How does a small helical protein hold on to a surface crowded with lysines? Their charged tips are flexible and comfortable in water, so any partner has to compete with the solvent. That is the problem at this site on tRNA(adenine(34)) deaminase from the Terrabacteria group, where lysines lie among tyrosines and small hydrophobic side chains.

Here is the target: MNDRYFMELAYKNAKKAYKMDESPIGAVIVRGNEVISCGYNKKNKTNDVTNHAEIIAIRKACKKLNNWRLNDCKIYITLEPCPMCASAIRQARIKEIYYNESNRNSQNIEIIEKILSVTDINPKVKITKTDFSDLAANNILNSFYQKKR

We start from a 74-residue minibinder that meets it with two helices: DKEEMIKILRKLFQFFMDAEDALEDALDDIEEEAKKNGDDPEELEEIKKKAEPILDFFDEMKDIIQKIIQELEK

Every structure here, and every verdict on whether binding rises, falls or holds, comes from computation rather than measurement. Each round mutates the best binder so far, which we call the working design.

## Round 1: positions 14 and 52

On a quick pass, Q14S with E52Q is predicted to help binding. On helix 1, serine keeps the glutamine's contact with target K12 but gives up target L9. On helix 2, position 52 loses a faint touch on target K63. These contacts don't explain the gain, but both mutations go forward.

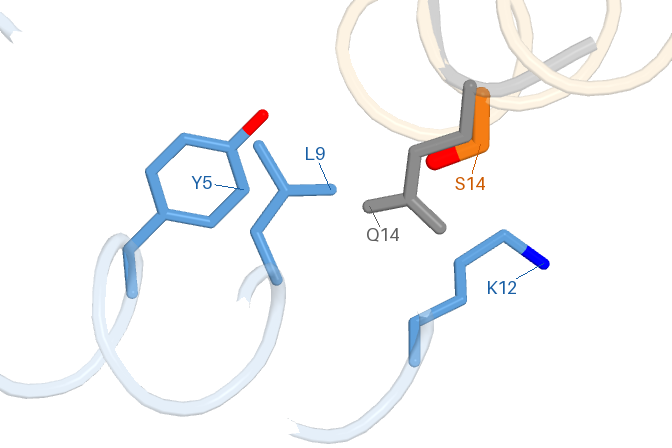
Q14S beside target Y5, L9 and K12, with the old side chain gray, the new one orange and target residues blue. The close-ups each come from a single predicted structure, whose polar contacts are dashed; the text goes by what most predictions agree on, which may be fewer bonds.

## Round 2: positions 24, 29, 32 and 70

The variant with E24M, D29P, E32A and Q70I shows a predicted affinity loss. Binder I70 picks up target N33, but positions 24 and 29 surrender salt bridges to target K60 and K45, and binder D25 also lets go of K45. Proline may distort helix 1 as well. We keep none of these.

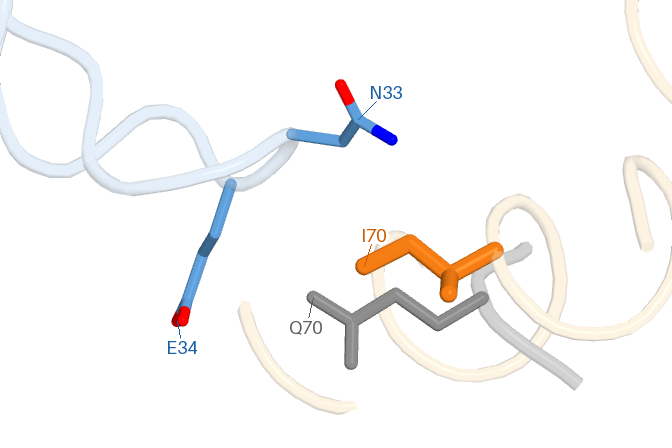
Q70I beside target N33 and E34.

## Round 3: positions 13, 24 and 59

Together, F13S, E24Q and D59E are likely a major setback. The original residues rest against target V35 and pair with target K60 and K64, respectively. The variant cannot be placed reliably on the target, so we drop it without knowing which change matters most.

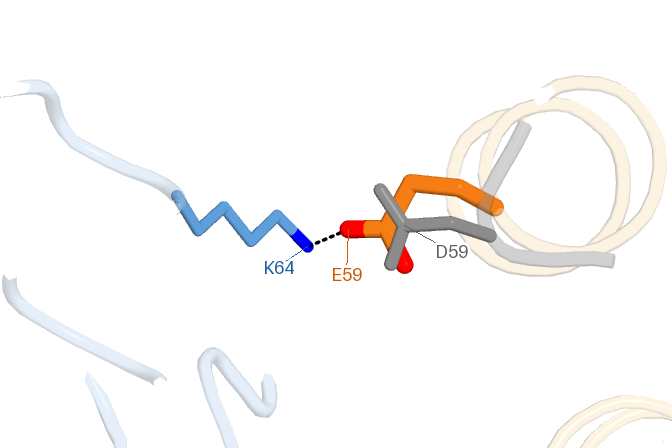
D59E beside target K64.

## Round 4: positions 24, 59, 63 and 66

Bearing E24Q, D59R, D63A and Q66H, the binder is predicted to bind far less strongly. We remove acids that pair with target K60 and K64, plus a glutamine that hydrogen-bonds to the backbone of target V35. Lost charge pairing is a plausible cause, though no dependable structure emerges. The working design stands.

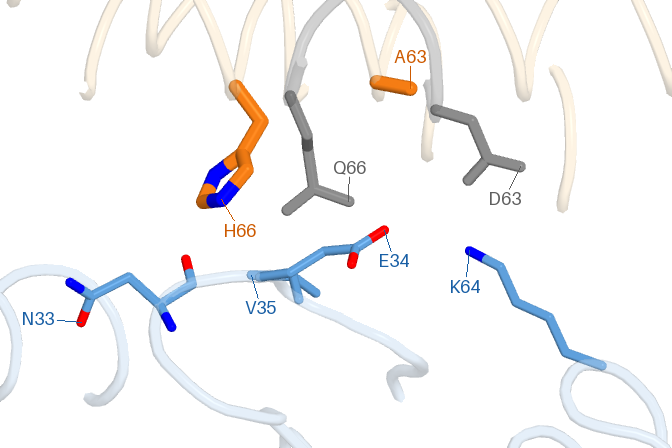
Q66H and D63A with target N33, E34, V35 and K64.

## Round 5: positions 10, 14, 25 and 70

At first look, R10K, S14E, D25S and Q70L seem to help modelled binding. Binder E14 hydrogen-bonds to target Y5, lies against L9 and forms a salt bridge with K12, while binder L70 settles onto target N33 and E34. Those gains apparently outweigh the costs: position 10 loses its hydrogen bond to target N2, and position 25 its bridges to target K42 and K45. All four go forward.

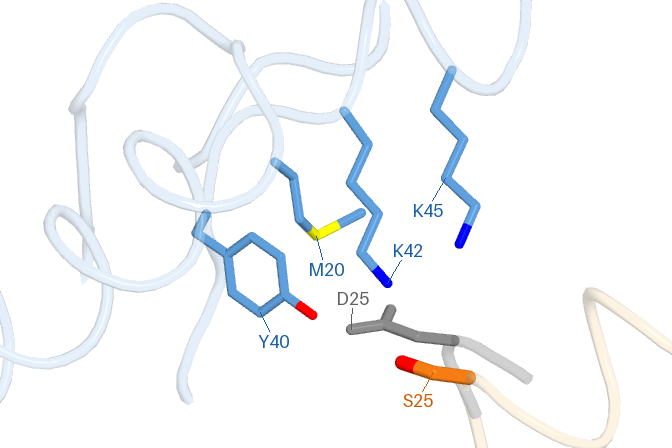
D25S with target M20, Y40, K42 and K45.

## Round 6: positions 14, 18 and 21

For E14R, D18Q and D21E, the prediction is a large loss of affinity. Arginine puts positive charge beside target K12, binder Q18 abandons the bridges to target K12 and K16, and the longer E21 merely grazes its neighbors. Helix 1 seems to lose its charge match here, so we discard the set.

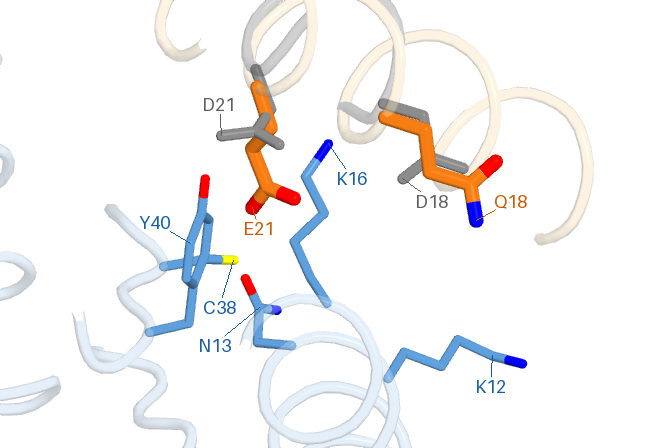
D21E and D18Q with target K12, K16 and Y40.

## Round 7: positions 63 and 73

D63E with E73Y is likely a setback. Position 63 still pairs with target K64, while position 73 trades a hydrogen bond to the backbone of target M1 for packing against that residue. The trade may be poor, or the longer acid may fit less well. Neither is kept.

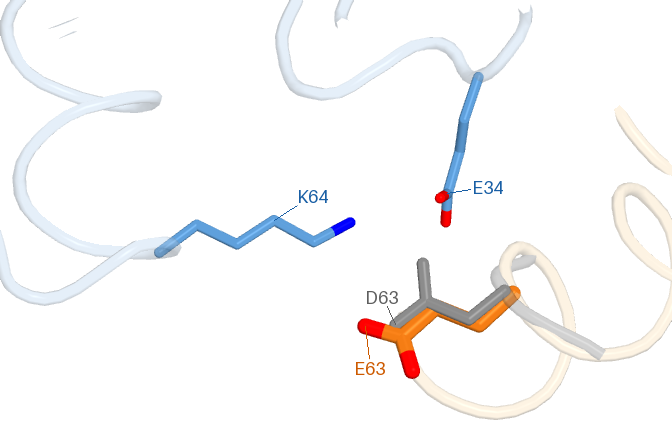
D63E with target E34 and K64.

## Round 8: positions 14, 21 and 28

With E14F, D21Y and D28K, the binder is expected to hold much more weakly. Both rings find packing, but the bridges from binder positions 14 and 18 to target K12, and from 21 to target K16, disappear. Binder K28 finds no stable partner. Packing apparently cannot replace these charge pairs, and we leave the variant behind.

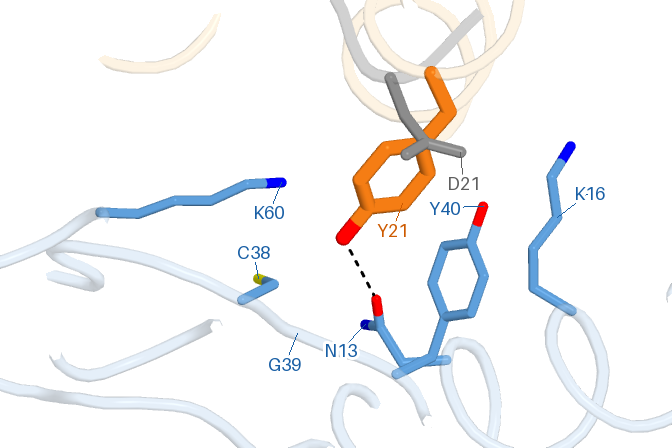
D21Y with target N13, K16, Y40 and K60.

## Round 9: positions 21, 61 and 70

A quick check of D21N, M61N and L70K predicts little change in binding. Binder N21 loses the bridge to target K16 but stays against Y40 and hydrogen-bonds to N13. Binder K70 swaps packing for a bridge to target E34, and position 61 stays off the interface. The exchanges may cancel, and the working design is unchanged.

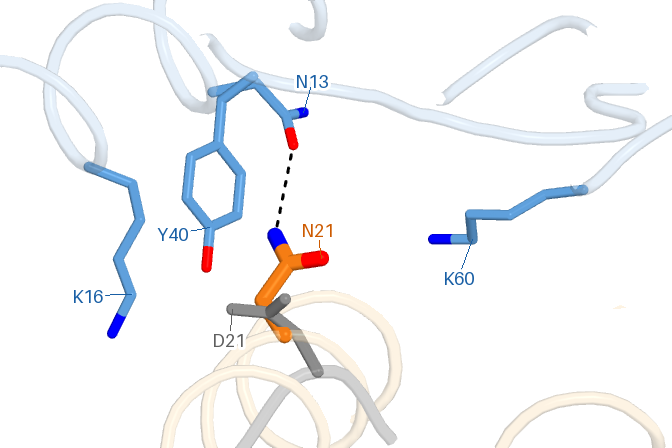
D21N with target N13, K16, Y40 and K60.

## Round 10: positions 25, 28 and 59

The variant with S25D, D28I and D59S gives a predicted affinity gain. The restored aspartate engages target Y40, K42 and the backbone of K45. Isoleucine lies against target K45 and T46, a reminder that a lysine also offers a hydrocarbon stem. Position 59 loses its bridge to target K64, while binder D21 regains one to target K60. We carry all three forward.

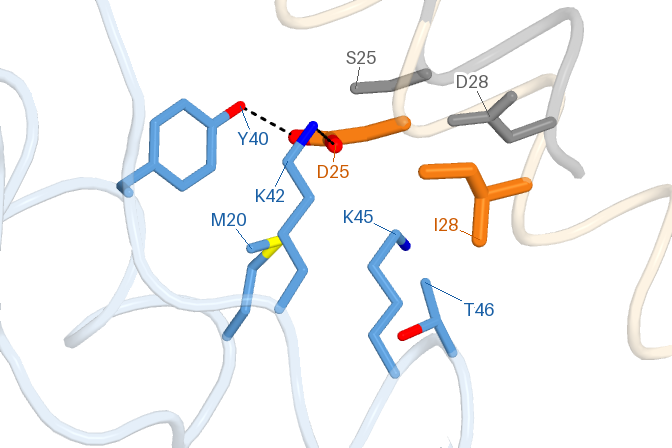
S25D and D28I with target Y40, K42, K45 and T46.

## Round 11: positions 14 and 29

E14G with D29Q is likely a big step backward. Glycine has no side chain to reach target Y5 or L9, and it tends to destabilize helices. Glutamine forfeits the bridge to target K45. Either could contribute, and both are dropped.

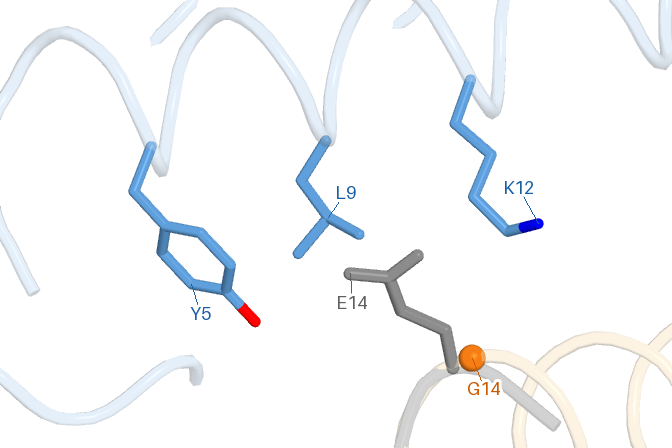
E14G with target Y5, L9 and K12.

## Round 12: positions 13, 25, 55 and 58

Carrying F13L, D25E, L55I and F58Y, the binder is modelled as binding far less tightly. Leucine only brushes the target where phenylalanine covered its M1 and V35, and binder M17 slips off target K12 and C38. Binder E25 still bridges lysines, so disturbed packing is a reasonable suspect. Positions 55 and 58 make no lasting target contact but could affect the fold. Nothing is retained.

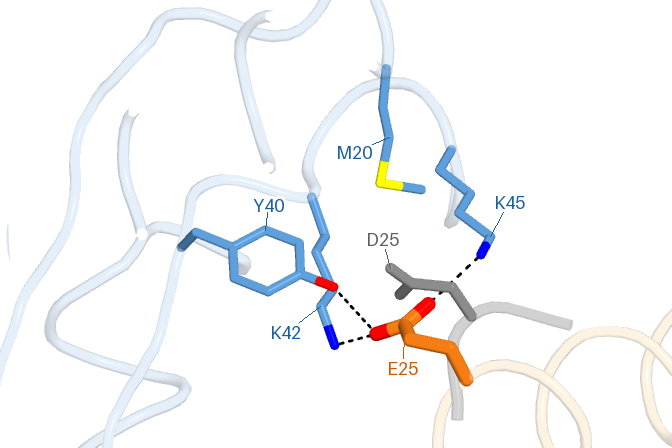
D25E with target M20, Y40, K42 and K45.

## Round 13: positions 25 and 70

On a first pass, D25I with L70H seems to hurt predicted binding. Isoleucine touches target M20 and K42 but cannot make the aspartate's polar bonds, and histidine loses most of the leucine's contact with target N33 and E34. Both losses may count, and we stay with the working design.

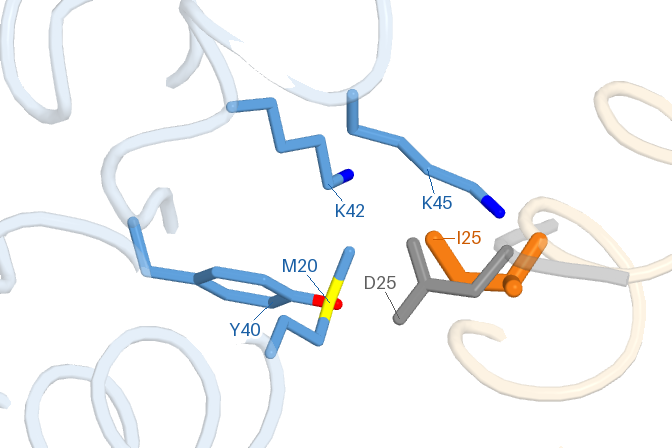
D25I with target M20, Y40, K42 and K45.

## Round 14: positions 14, 63 and 66

E14D, D63G and Q66R bring a steep fall in predicted affinity. We shorten the acid that reaches target Y5, remove the partner of target K64 and replace the glutamine bonded to target V35. With no trustworthy placement, the new contacts are unknown. The set is discarded.

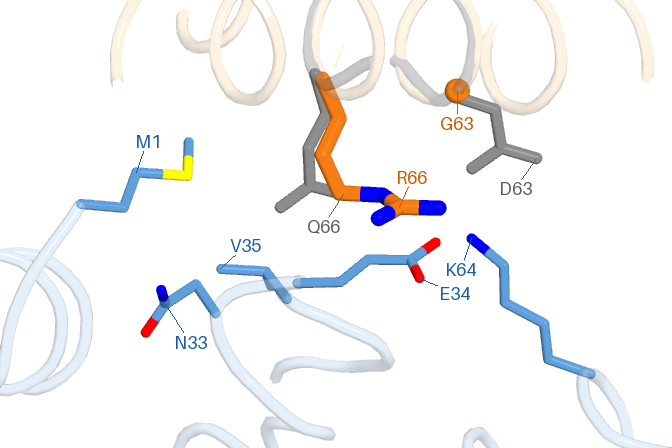
Q66R and D63G, laid onto the earlier design's pose, with target M1, E34, V35 and K64.

## Round 15: positions 21, 25 and 66

D21N, D25H and Q66R are likely a severe setback. Again the binding arrangement is uncertain. D21N is tolerated in round 9, albeit in different company, so suspicion falls more on losing the polar bonds of binder D25 and Q66. We keep the working design.

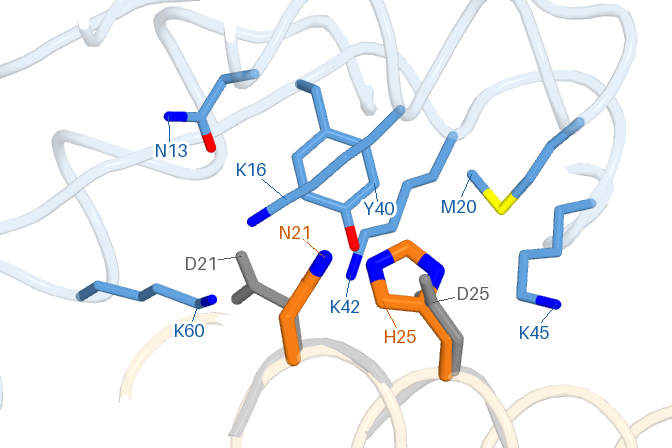
D25H and D21N, laid onto the earlier design's pose, with target K16, Y40, K42 and K45.

## Round 16: positions 10, 28, 46 and 71

Bearing K10R, I28E, E46K and E71I, the binder is computed to bind much less strongly. Yet binder R10 regains its hydrogen bond to target N2, and binder E28 bridges target K42 and K45. Perhaps the isoleucine's packing is worth more, or positions 46 and 71 matter from outside the interface. The contacts leave this unsettled, and none goes forward.

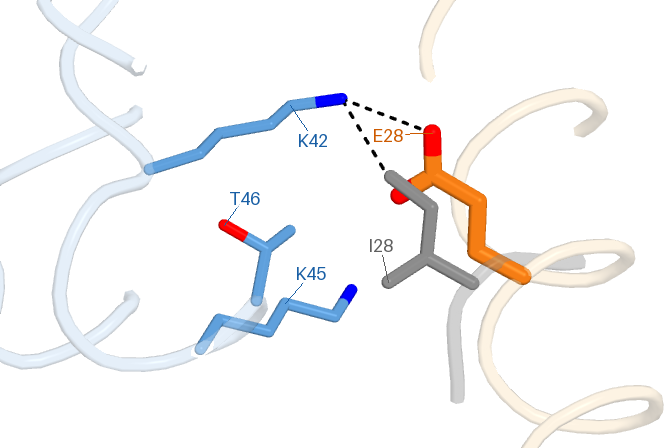
I28E with target K42, K45 and T46.

## Round 17: positions 13, 14, 24 and 63

A quick look at F13Y, E14M, E24D and D63N predicts badly weakened binding. The old side chains engage target M1 and V35, Y5, K60 and K64, in that order. No convincing complex emerges, so we cannot apportion the blame, and the variant is dropped.

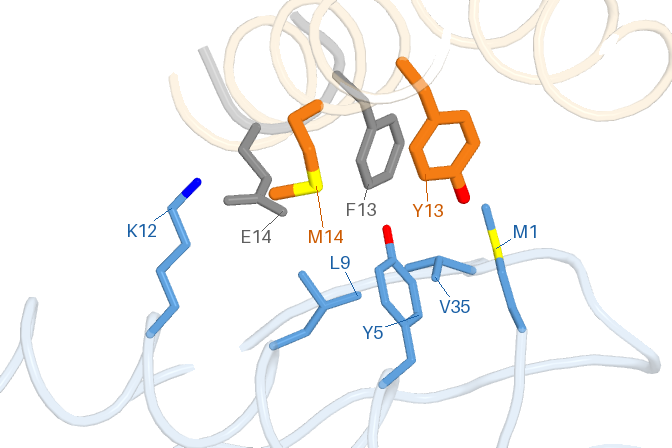
F13Y and E14M with target M1, Y5, L9, K12 and V35.

## What this target wants

The best design is the one from round 10, predicted to be far better than the start. It carries R10K, Q14E, D28I, E52Q, D59S and Q70L.

Here is its sequence: DKEEMIKILKKLFEFFMDAEDALEDALIDIEEEAKKNGDDPEELEEIKKKAQPILDFFSEMKDIIQKIILELEK

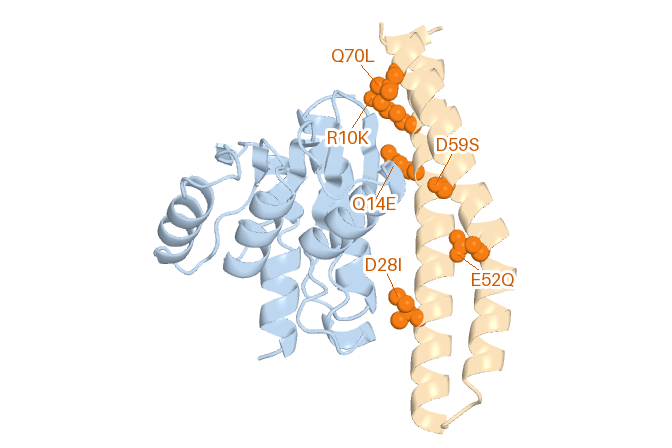
The whole final complex, with the target pale blue, the binder pale orange and side chains that differ from the start as orange spheres.

Because the mutations always come in groups, lessons about single positions are inferences. The predictions favor an acidic stripe along helix 1, where binder D18, D21, E24, D25 and D29 face target K12, K16, K42, K45 and K60, together with a glutamate at 14 long enough to reach target Y5. They favor hydrophobic side chains alongside it: F13 on target M1 and V35, M17 on target L9 and C38, and I28 on target K45 and T46. On helix 2, they favor D63 opposite target K64, Q66 bonded to the backbone of target V35, and L70 against target N33 and E34.

Some acids appear negotiable, since serine at 59 and asparagine at 21 are each tolerated in combination, and extra salt bridges do not guarantee a gain. What the predictions argue against is stripping several acids at once, placing positive charge beside the target's lysines, putting proline or glycine within helix 1, and replacing binder F13 or Q66.